# Minibinder design against a DeoR/GlpR transcriptional regulator

A methionine lies between small, uncharged residues and a more polar rim at the binding site on this target, a DeoR/GlpR transcriptional regulator from Rhodospirillales. The binder has 89 residues and three helices. All structures and outcomes here are computed, and none is confirmed by experiment.

Target sequence: MGRSAAKKHQRQERIVEALRSNTALRIGELAEALGVSGETIRRDLAELDQSGSVSRTYGGAVARTITSEPVWSVRHTEYRSERTQIAKGAFSLVTPGDIIFLETGSTMMHFAELLAAEAERLTVITSGLAVALAVAQNPKITVHVCPGLLDLHEASVTGAETEHFLQRYNANLAFVGSTGITGEGLYESHPGIGAIKRTMLSRAKRRVALLDHSKFGQASLMVACPLNEVDVLVSDRRPDGELAQALERAGVEILV

Starting binder: SRRRKRSDGDGGEDDAELDRQWDSIQFKLRILIPLLEEDEDVSDQQDFNLHLVKAALRWMENAEDPPTAAQVALFQAIVQHVADELLAQ

This is the structural model for those sequences.
Amino acid sequence: MGRSAAKKHQRQERIVEALRSNTALRIGELAEALGVSGETIRRDLAELDQSGSVSRTYGGAVARTITSEPVWSVRHTEYRSERTQIAKGAFSLVTPGDIIFLETGSTMMHFAELLAAEAERLTVITSGLAVALAVAQNPKITVHVCPGLLDLHEASVTGAETEHFLQRYNANLAFVGSTGITGEGLYESHPGIGAIKRTMLSRAKRRVALLDHSKFGQASLMVACPLNEVDVLVSDRRPDGELAQALERAGVEILV
Amino acid sequence: SRRRKRSDGDGGEDDAELDRQWDSIQFKLRILIPLLEEDEDVSDQQDFNLHLVKAALRWMENAEDPPTAAQVALFQAIVQHVADELLAQ
């Protein structure tokens, strides 16, 4: 980890601790923590709060002042094209009127955002809180949020109530992620999420895994399901070697 | 804000506090975004948290009704969770 990363880590800790304490942040404190001018902070807050108000806790009049440079534009991290590519591939499988299961996960969020922006008539059934919030922005999508025990780390519900709820549906497609894929199947590091994944796959006509190439050959805590329970792998890269042979034997279609 | 005004409440001060908390949470989510975007090597969890924060903020900005105590509690928990994850890194 380079010197820039260590300096950023210490700045992040100062800001995050201030957010946790419920202490009102002042522009000067935030500017110092982010390493930018107070005028930059004021502009970026004004741009972000274009709805016209900011909490009294944070000095609303100052937040509405227009400045010359936004803080959020200083560091544009272009989103990884791998996940954008996977989201587009997954979207190509969806037909208006479909009922789909969506699991939680980073790659799934990119797909959810594309659905929110572009999907027509769709029913989404999801265990993921973040996924639900994203797709609900599209009024053409009917969203069913699973009941169950909320795990905030995964922003997902799990448990017997969740599994029972999913078992009442027949979906056209299930879209799931994974912590890794080998010849043994899809892996999961969280047993509760693994159980939900298996249930979604068991109740769908077409079972789709969304994984970027960094997951190829990666094993983790448990095998959530064997490869023969997956119909399509959508990825940014075509697998090779032993994984490719295992996928072919299992009859898994590869979409890149 | 485009939220509807409250017409009734069990106590005006409690309802006003919910409104203040709602606005404060939105501000905190806005601050979390650049913190989550600063890494060159974004972990899957940090990428997920970024999208969670953005989705939560957008939902709150578009809400039409006054916030409930349960909604405030949920979105406060999201802020706390993402903050805790950043500190753990």
């Amino acid at each position: 980890m380079g010197r820039s990363a260590a300096k950023k880590h210490q700045r992040q800790e100062r800001i995050v601790e201030a957010l946790r304490s419920n202490t009102a942040l002042r522009i000067g404190e935030l500017a110092e923590a982010l390493g930018v001018s107070g005028e930059t902070i004021r502009r970026d807050l004004a741009e972000l709060d274009q709805s016209g108000s900011v909490s009294r806790t944070y000095g609303g009049a100052v937040a509405r002042t227009i400045t010359s440079e936004p803080v959020w534009s200083v560091r544009h991290t272009e989103y990884r094209s791998e996940r954008t590519q996977i989201a587009k591939g997954a979207f190509s499988l969806v037909t208006p009127g479909d009922i789909i299961f969506l699991e939680t996960g980073s790659t799934m969020m990119h797909f959810a955002e594309l659905l929110a922006a572009e999907a027509e008539r769709l029913t989404v059934i999801t265990s993921g809180l973040a996924v639900a919030l994203a797709v609900a922005q599209n009024p053409k999508i009917t969203v069913h949020v699973c009941p169950g025990l909320l795990d905030l780390h995964e922003a997902s519900v799990t448990g017997a109530e969740t599994e029972h709820f999913l078992q009442r549906y027949n979906a056209n497609l299930a879209f799931v992620g994974s912590t890794g894929i080998t010849g043994e199947g899809l892996y999961e590091s969280h047993p509760g999420i693994g159980a939900i994944k298996r249930t979604m796959l068991s109740r769908a006509k077409r079972r789709v895994a969304l994984l970027d190439h960094s997951k190829f050959g990666q094993a983790s805590l448990m095998v959530a399901c064997p490869l023969n329970e997956v119909d399509v792998l959508v990825s940014d890269r075509r697998p090779d070697g032993e994984l490719a042979q295992a996928l072919e034997r299992a009859g898994v279609e590869i979409l890149v | 804000s485009r939220r509807r005004k409250r017409s009734d409440g069990d106590g005006g001060e409690d309802d006003a506090e919910l409104d203040r908390q709602w606005d404060s949470i939105q501000f905190k989510l806005r601050i979390l975004i650049p913190l989550l975007e600063e890494d060159e090597d974004v972990s899957d969890q940090q990428d997920f948290n970024l999208h969670l924060v953005k989705a939560a903020l957008r939902w709150m900005e578009n809400a039409e009704d006054p916030p409930t105590a349960a909604q405030v509690a949920l979105f406060q928990a999201i802020v706390q969770h993402v903050a805790d994850e950043l500190l753990a890194q």

1. The binder takes phenylalanine in place of Arg30 and histidine in place of Asp44. Arg30, on helix 1, grazes target Leu48 and Trp72, while Asp44, on helix 2, forms salt bridges with target Arg83 and Lys215. The variant ranks far lower than the start and is dropped. It cannot be placed reliably on the target, possibly because those charge pairs are gone, though either swap could be responsible.

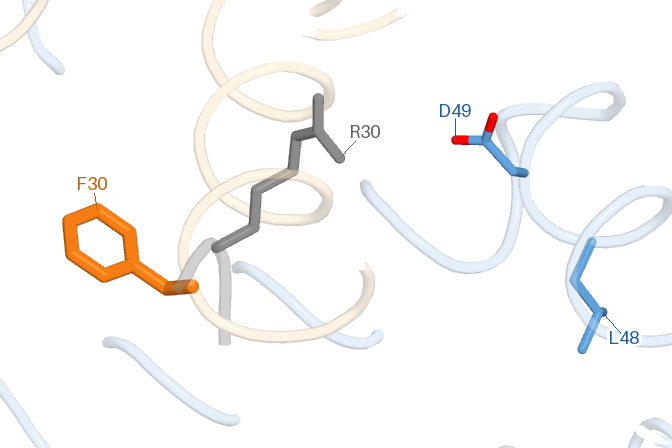
Phenylalanine (orange) in place of Arg30 (gray), with target Leu48 and Asp49 (blue). Only one of the repeated predictions is pictured each time, with dashes for its possible hydrogen bonds; the text counts only contacts that most of the models share.

2. This round puts valine in place of Arg30, with its marginal contacts, and glutamate in place of Asp84, which pairs with target Arg20 from helix 3. Predicted affinity decreases, and the starting design stays. Again no dependable binding arrangement emerges, so contacts cannot explain the loss.

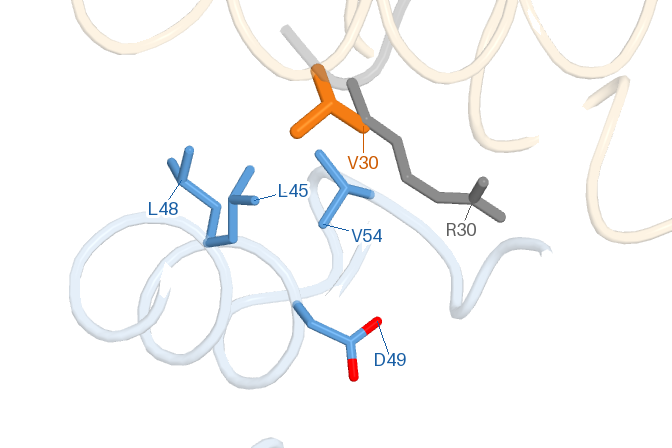
Valine in place of Arg30, with target Leu45, Leu48, Asp49 and Val54.

3. Aspartate goes in place of Val42, a loop residue brushing target Arg80, and arginine in place of His51. From helix 2, the histidine touches target Tyr79, Met109 and His110 and hydrogen-bonds to Glu113. The pair ranks higher and becomes the best design so far. The binder shifts, bringing its Lys28 against target Leu25. Asp42 finds no steady partner, while Arg51 lies against target Met109 and forms a salt bridge with Glu113, a plausible but unisolated source of the gain.

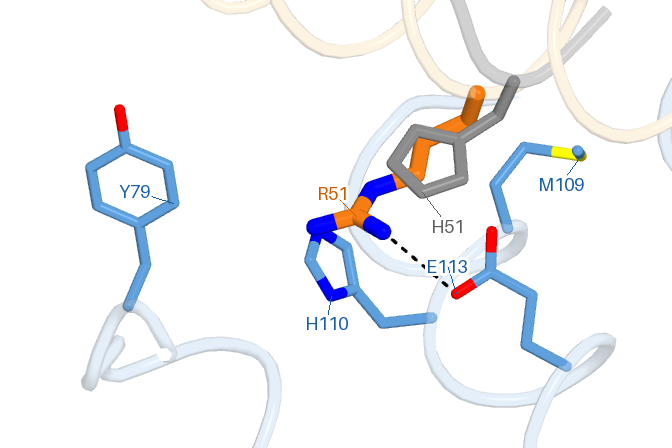
Arginine in place of His51, with target Tyr79, Met109, His110 and Glu113.

4. Next come leucine in place of Gln21, which skims target Asn22 from helix 1, and serine in place of Asp39, a loop residue without lasting contacts. The result is expected to be a stronger binder, and both swaps are kept. The binder shifts again, with Leu21 resting on target Thr23 and Ala24 and Ser39 staying free. Added nonpolar contact may help, although the swaps are not tested separately.

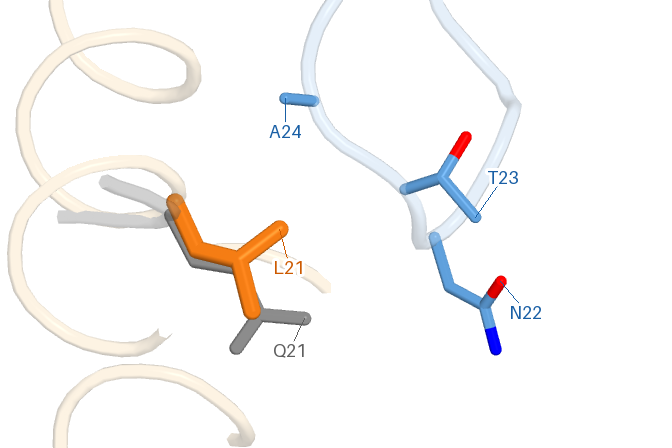
Leucine in place of Gln21, with target Asn22, Thr23 and Ala24.

5. The single swap is methionine in place of Asp47, a helix 2 residue that pairs with target Arg80 and Arg83 and hydrogen-bonds to Ser106 and His110. Predicted affinity decreases sharply, so aspartate stays. Methionine makes no stable contact, suggesting that the cost lies in giving up a polar network with nothing to replace it.

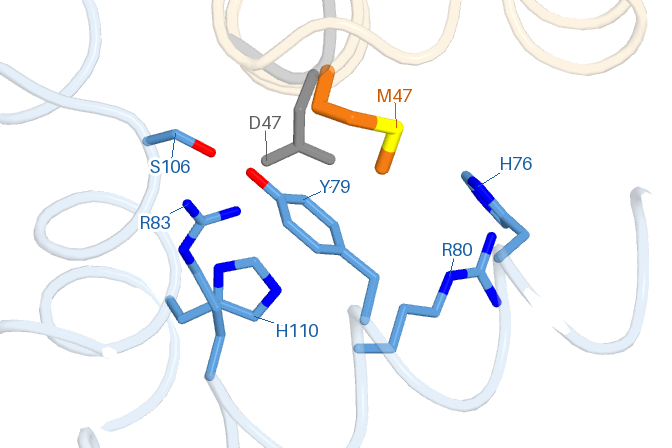
Methionine in place of Asp47, with target Arg80, Arg83, Ser106 and His110.

6. The binder receives tryptophan in place of Arg2, an unengaged loop residue, and aspartate in place of Leu74, which meets target Leu129 from helix 3. It underperforms in silico and is set aside. Neither new residue holds a contact, and binder Arg58 and His81 gain hydrogen bonds that fail to compensate. A charge probably suits the nonpolar neighborhood of target Leu129 poorly.

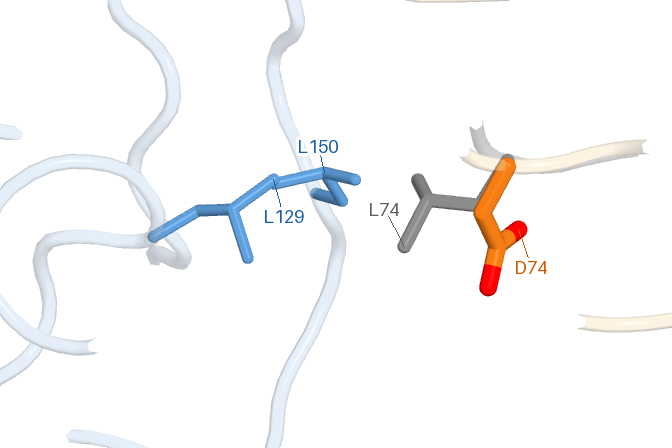
Aspartate in place of Leu74, with target Leu129 and Leu150.

7. On helix 2, tyrosine goes in place of Leu52, which touches target Ala130. The design ranks higher and is carried forward. Tyr52 keeps that contact and also reaches target Leu129 and Ala155, so the larger ring appears to cover this nonpolar patch more fully.

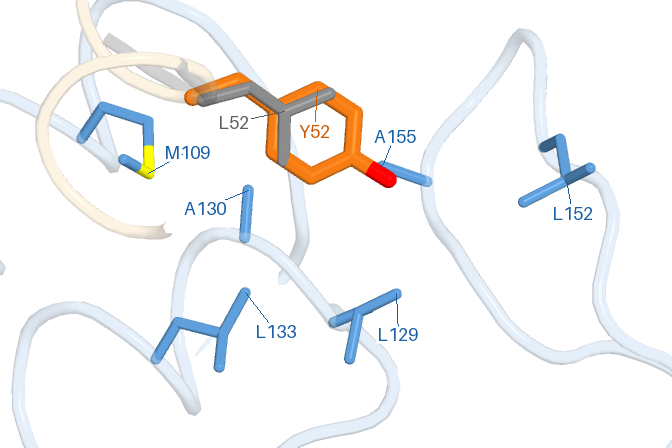
Tyrosine in place of Leu52, with target Leu129, Ala130 and Ala155.

8. Helix 1 takes leucine in place of Phe27 and lysine in place of Pro34. The phenylalanine contacts target Leu25, Leu30, Ile41, Leu45 and Leu48, and the proline contacts target Ile66. Predicted affinity increases, and both swaps stay. Leu27 nestles against target Leu25, Ile27 and Leu45, while Lys34 lies along target Leu48 and Trp72 and hydrogen-bonds to the backbone of target Asp44. Nearby contacts rearrange, with binder Ile33 now reaching target Leu48. A smaller side chain and the removal of a helix-distorting proline may together let the helix seat better.

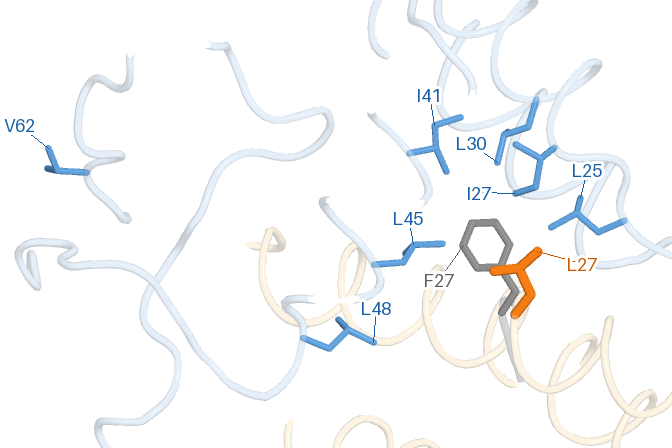
Leucine in place of Phe27, with target Leu25, Ile27, Leu30, Ile41, Leu45 and Leu48.

9. Proline returns in place of Lys34, which holds the contacts just described, alongside arginine in place of Gln76. On helix 3, that glutamine hydrogen-bonds to the target backbone at Leu19, Arg20 and Ser21. The variant is expected to be a much weaker binder and is discarded. Pro34 touches only target Ala63, Arg76 engages only target Asn22, and binder Leu27 loses part of its packing. Lost backbone hydrogen bonds at either position could contribute.

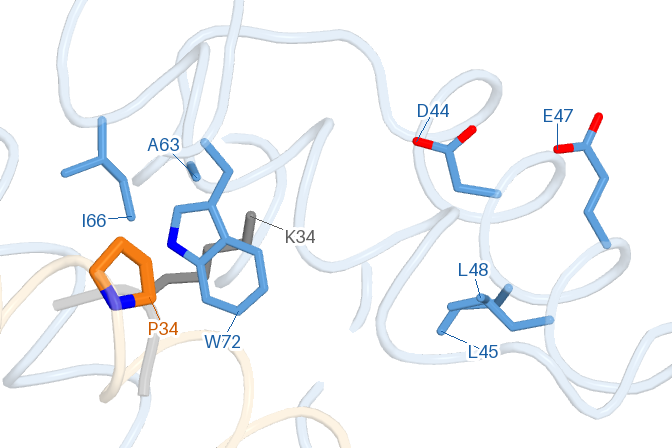
Proline in place of Lys34, with target Asp44, Leu48, Ala63 and Trp72.

10. This round tries phenylalanine in place of Leu27, which sits among target Leu25, Ile27 and Leu45, and aspartate in place of Glu40, a loop residue paired with target Arg75. It ranks lower than the best design so far, and neither swap is kept. Phe27 misses target Ile27, binder Ile33 leaves target Leu48, and the salt bridge disappears. The ring may be too bulky, the aspartate too short, or both.

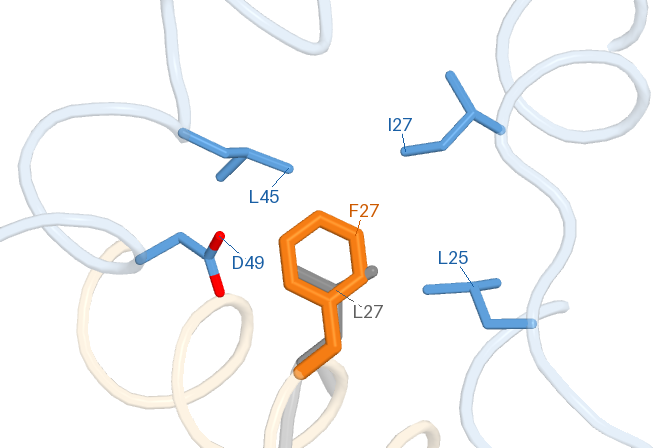
Phenylalanine in place of Leu27, with target Leu25, Ile27, Leu45 and Asp49.

11. Asparagine goes in place of Leu36, a helix 1 residue with no regular target partner, and threonine in place of Glu40, the partner of target Arg75. The pair underperforms in silico and is dropped. Neither new side chain engages the target, and binder Leu27 and Ile33 lose contacts. Both replacements of Glu40 break its salt bridge and accompany a decline, suggesting that its charge and reach matter.

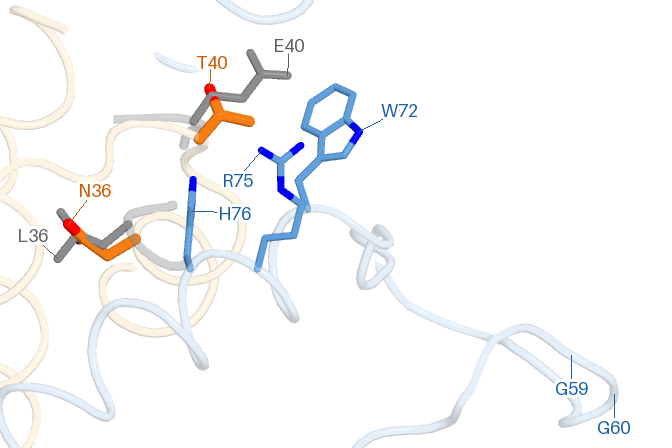
Threonine in place of Glu40 and asparagine in place of Leu36, with target Trp72, Arg75 and His76.

12. The swap is glutamine in place of Glu38, which hydrogen-bonds from helix 1 to the backbone of target Ser73. Predicted affinity is essentially unchanged, and glutamate is retained. Gln38 only brushes target Trp72, Ser73 and Arg75, so the hydrogen bond seems to add little.

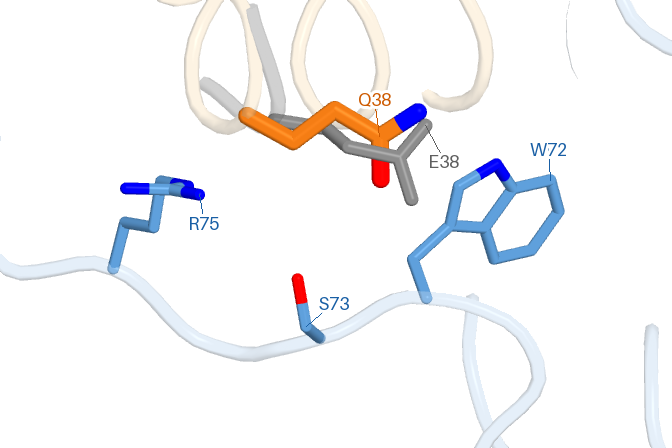
Glutamine in place of Glu38, with target Trp72, Ser73 and Arg75.

13. Phenylalanine again goes in place of Leu27, amid target Leu25, Ile27 and Leu45, now with leucine in place of Pro66, a loop residue lacking steady contacts. The design ranks lower and is not kept. Phe27 holds only target Leu25, Leu66 stays unengaged, and binder Ile33 again loses target Leu48. With rounds 8 and 10, this points to leucine fitting better, although a second swap is always present.

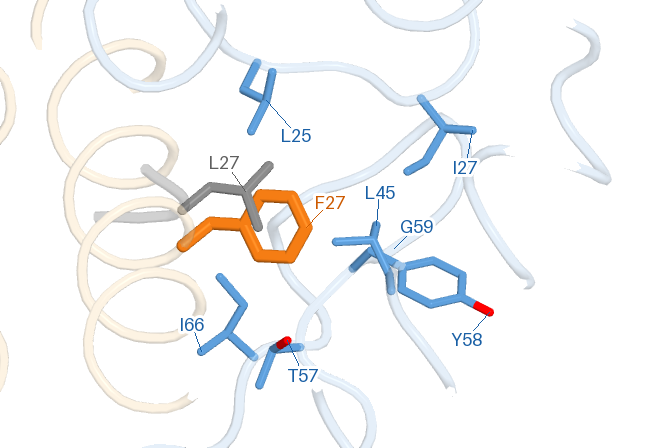
Phenylalanine in place of Leu27, with target Leu25, Ile27, Leu45 and Tyr58.

14. The binder takes glutamate in place of Arg20, which sits on helix 1 near the like charge of target Arg26, and leucine in place of Tyr52, which covers target Leu129, Ala130 and Ala155. Predicted affinity decreases steeply, and both are rejected. Glu20 gains a salt bridge with target Arg26, but Leu52 reaches only target Ala130, and binder Arg30 and Ile33 lose target Leu48. Given round 7, losing the ring probably explains at least part of the drop.

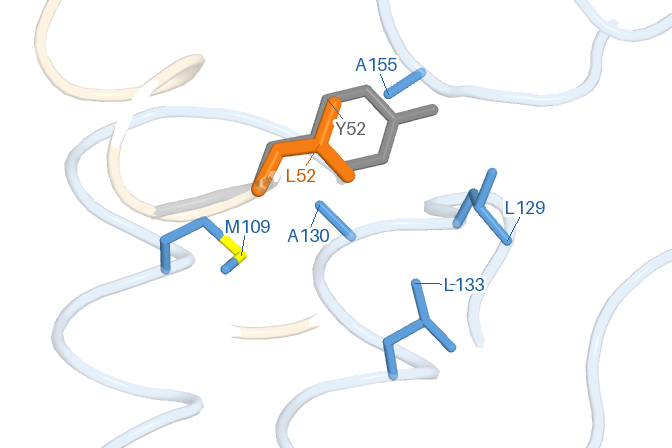
Leucine in place of Tyr52, with target Leu129, Ala130 and Ala155.

15. Tryptophan goes in place of Asp47, now bonded to target Arg83 and His110, and glutamate in place of Gln80, which hydrogen-bonds from helix 3 to target Asn22 and the backbone of target Arg20. The variant ranks about the same, so the best design so far stands. Trp47 lies against target Met109 and His110, Glu80 touches target Arg20 without those hydrogen bonds, and binder Asp44 loses target Lys215. Unlike methionine, the broad ring may repay the lost polar contacts through packing.

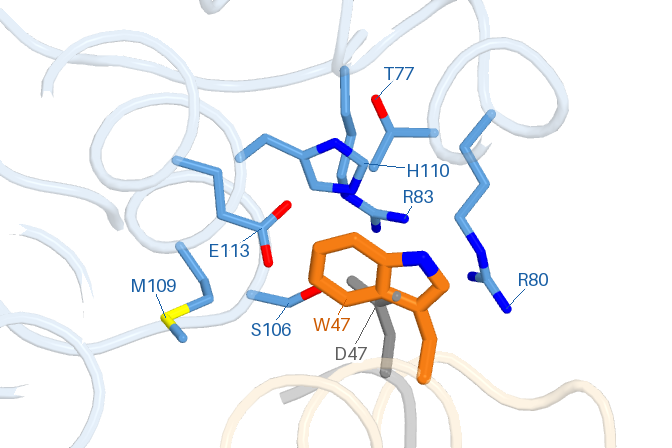
Tryptophan in place of Asp47, with target Arg83, Met109 and His110.

16. Alanine goes in place of Phe48, whose ring extends from helix 2 to target Gly105, Ser106, Met109, Ala130, Glu154 and Ala155. The variant is expected to be a far weaker binder, and phenylalanine stays. No reliable bound arrangement is found, probably because a methyl group cannot fill the space that the ring occupies.

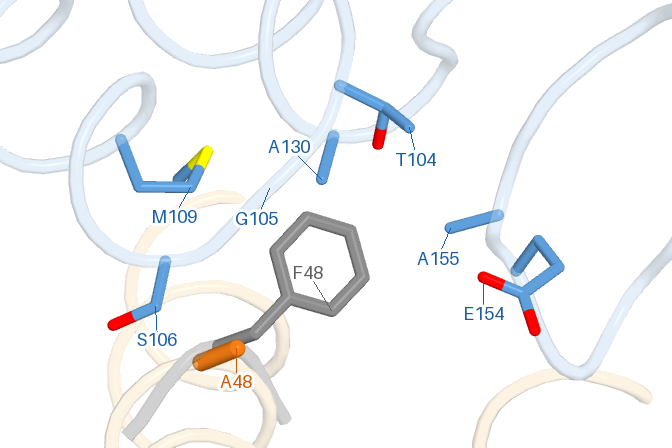
Alanine in place of Phe48, with target Gly105, Ser106, Met109, Ala130, Glu154 and Ala155.

The overall best is the design from round 8, which ranks far higher than the start and has a confidently predicted interface. It carries Leu21, Leu27, Lys34, Ser39, Asp42, Arg51 and Tyr52.

Final binder: SRRRKRSDGDGGEDDAELDRLWDSIQLKLRILIKLLEESEDDSDQQDFNLRYVKAALRWMENAEDPPTAAQVALFQAIVQHVADELLAQ

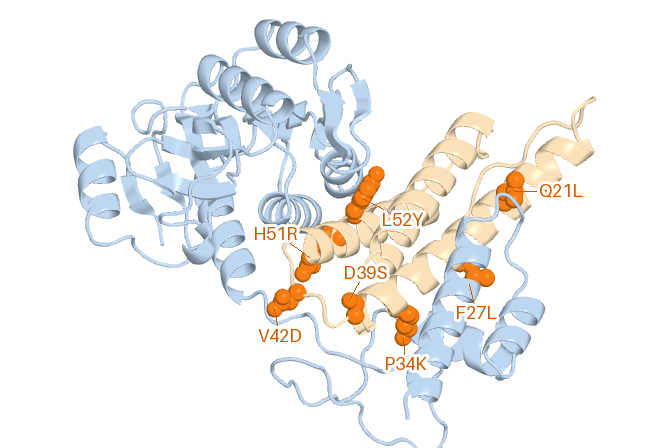
The whole final complex, with the target pale blue, the binder pale orange and side chains that differ from the start as orange spheres.

Against this target, the predictions favor aromatic rings on binder helix 2: Phe48 beside target Met109, and Tyr52 across target Leu129, Ala130 and Ala155. Single swaps support both. Binder position 47 appears to need a side chain that engages the target, through aspartate's polar bonds or possibly tryptophan's packing.

Paired swaps give more tentative support to complementary charges, with binder Glu40, Asp44 and Arg51 facing target Arg75, Arg83 and Glu113, respectively. They also favor leucines at binder positions 21, 27 and 74, and Lys34 and Gln76 for hydrogen bonds to the target backbone. The predictions argue against shrinking the aromatic anchors or leaving position 47 without contacts and, less firmly, against phenylalanine at 27, proline at 34, a short side chain at 40 or an acid at 74.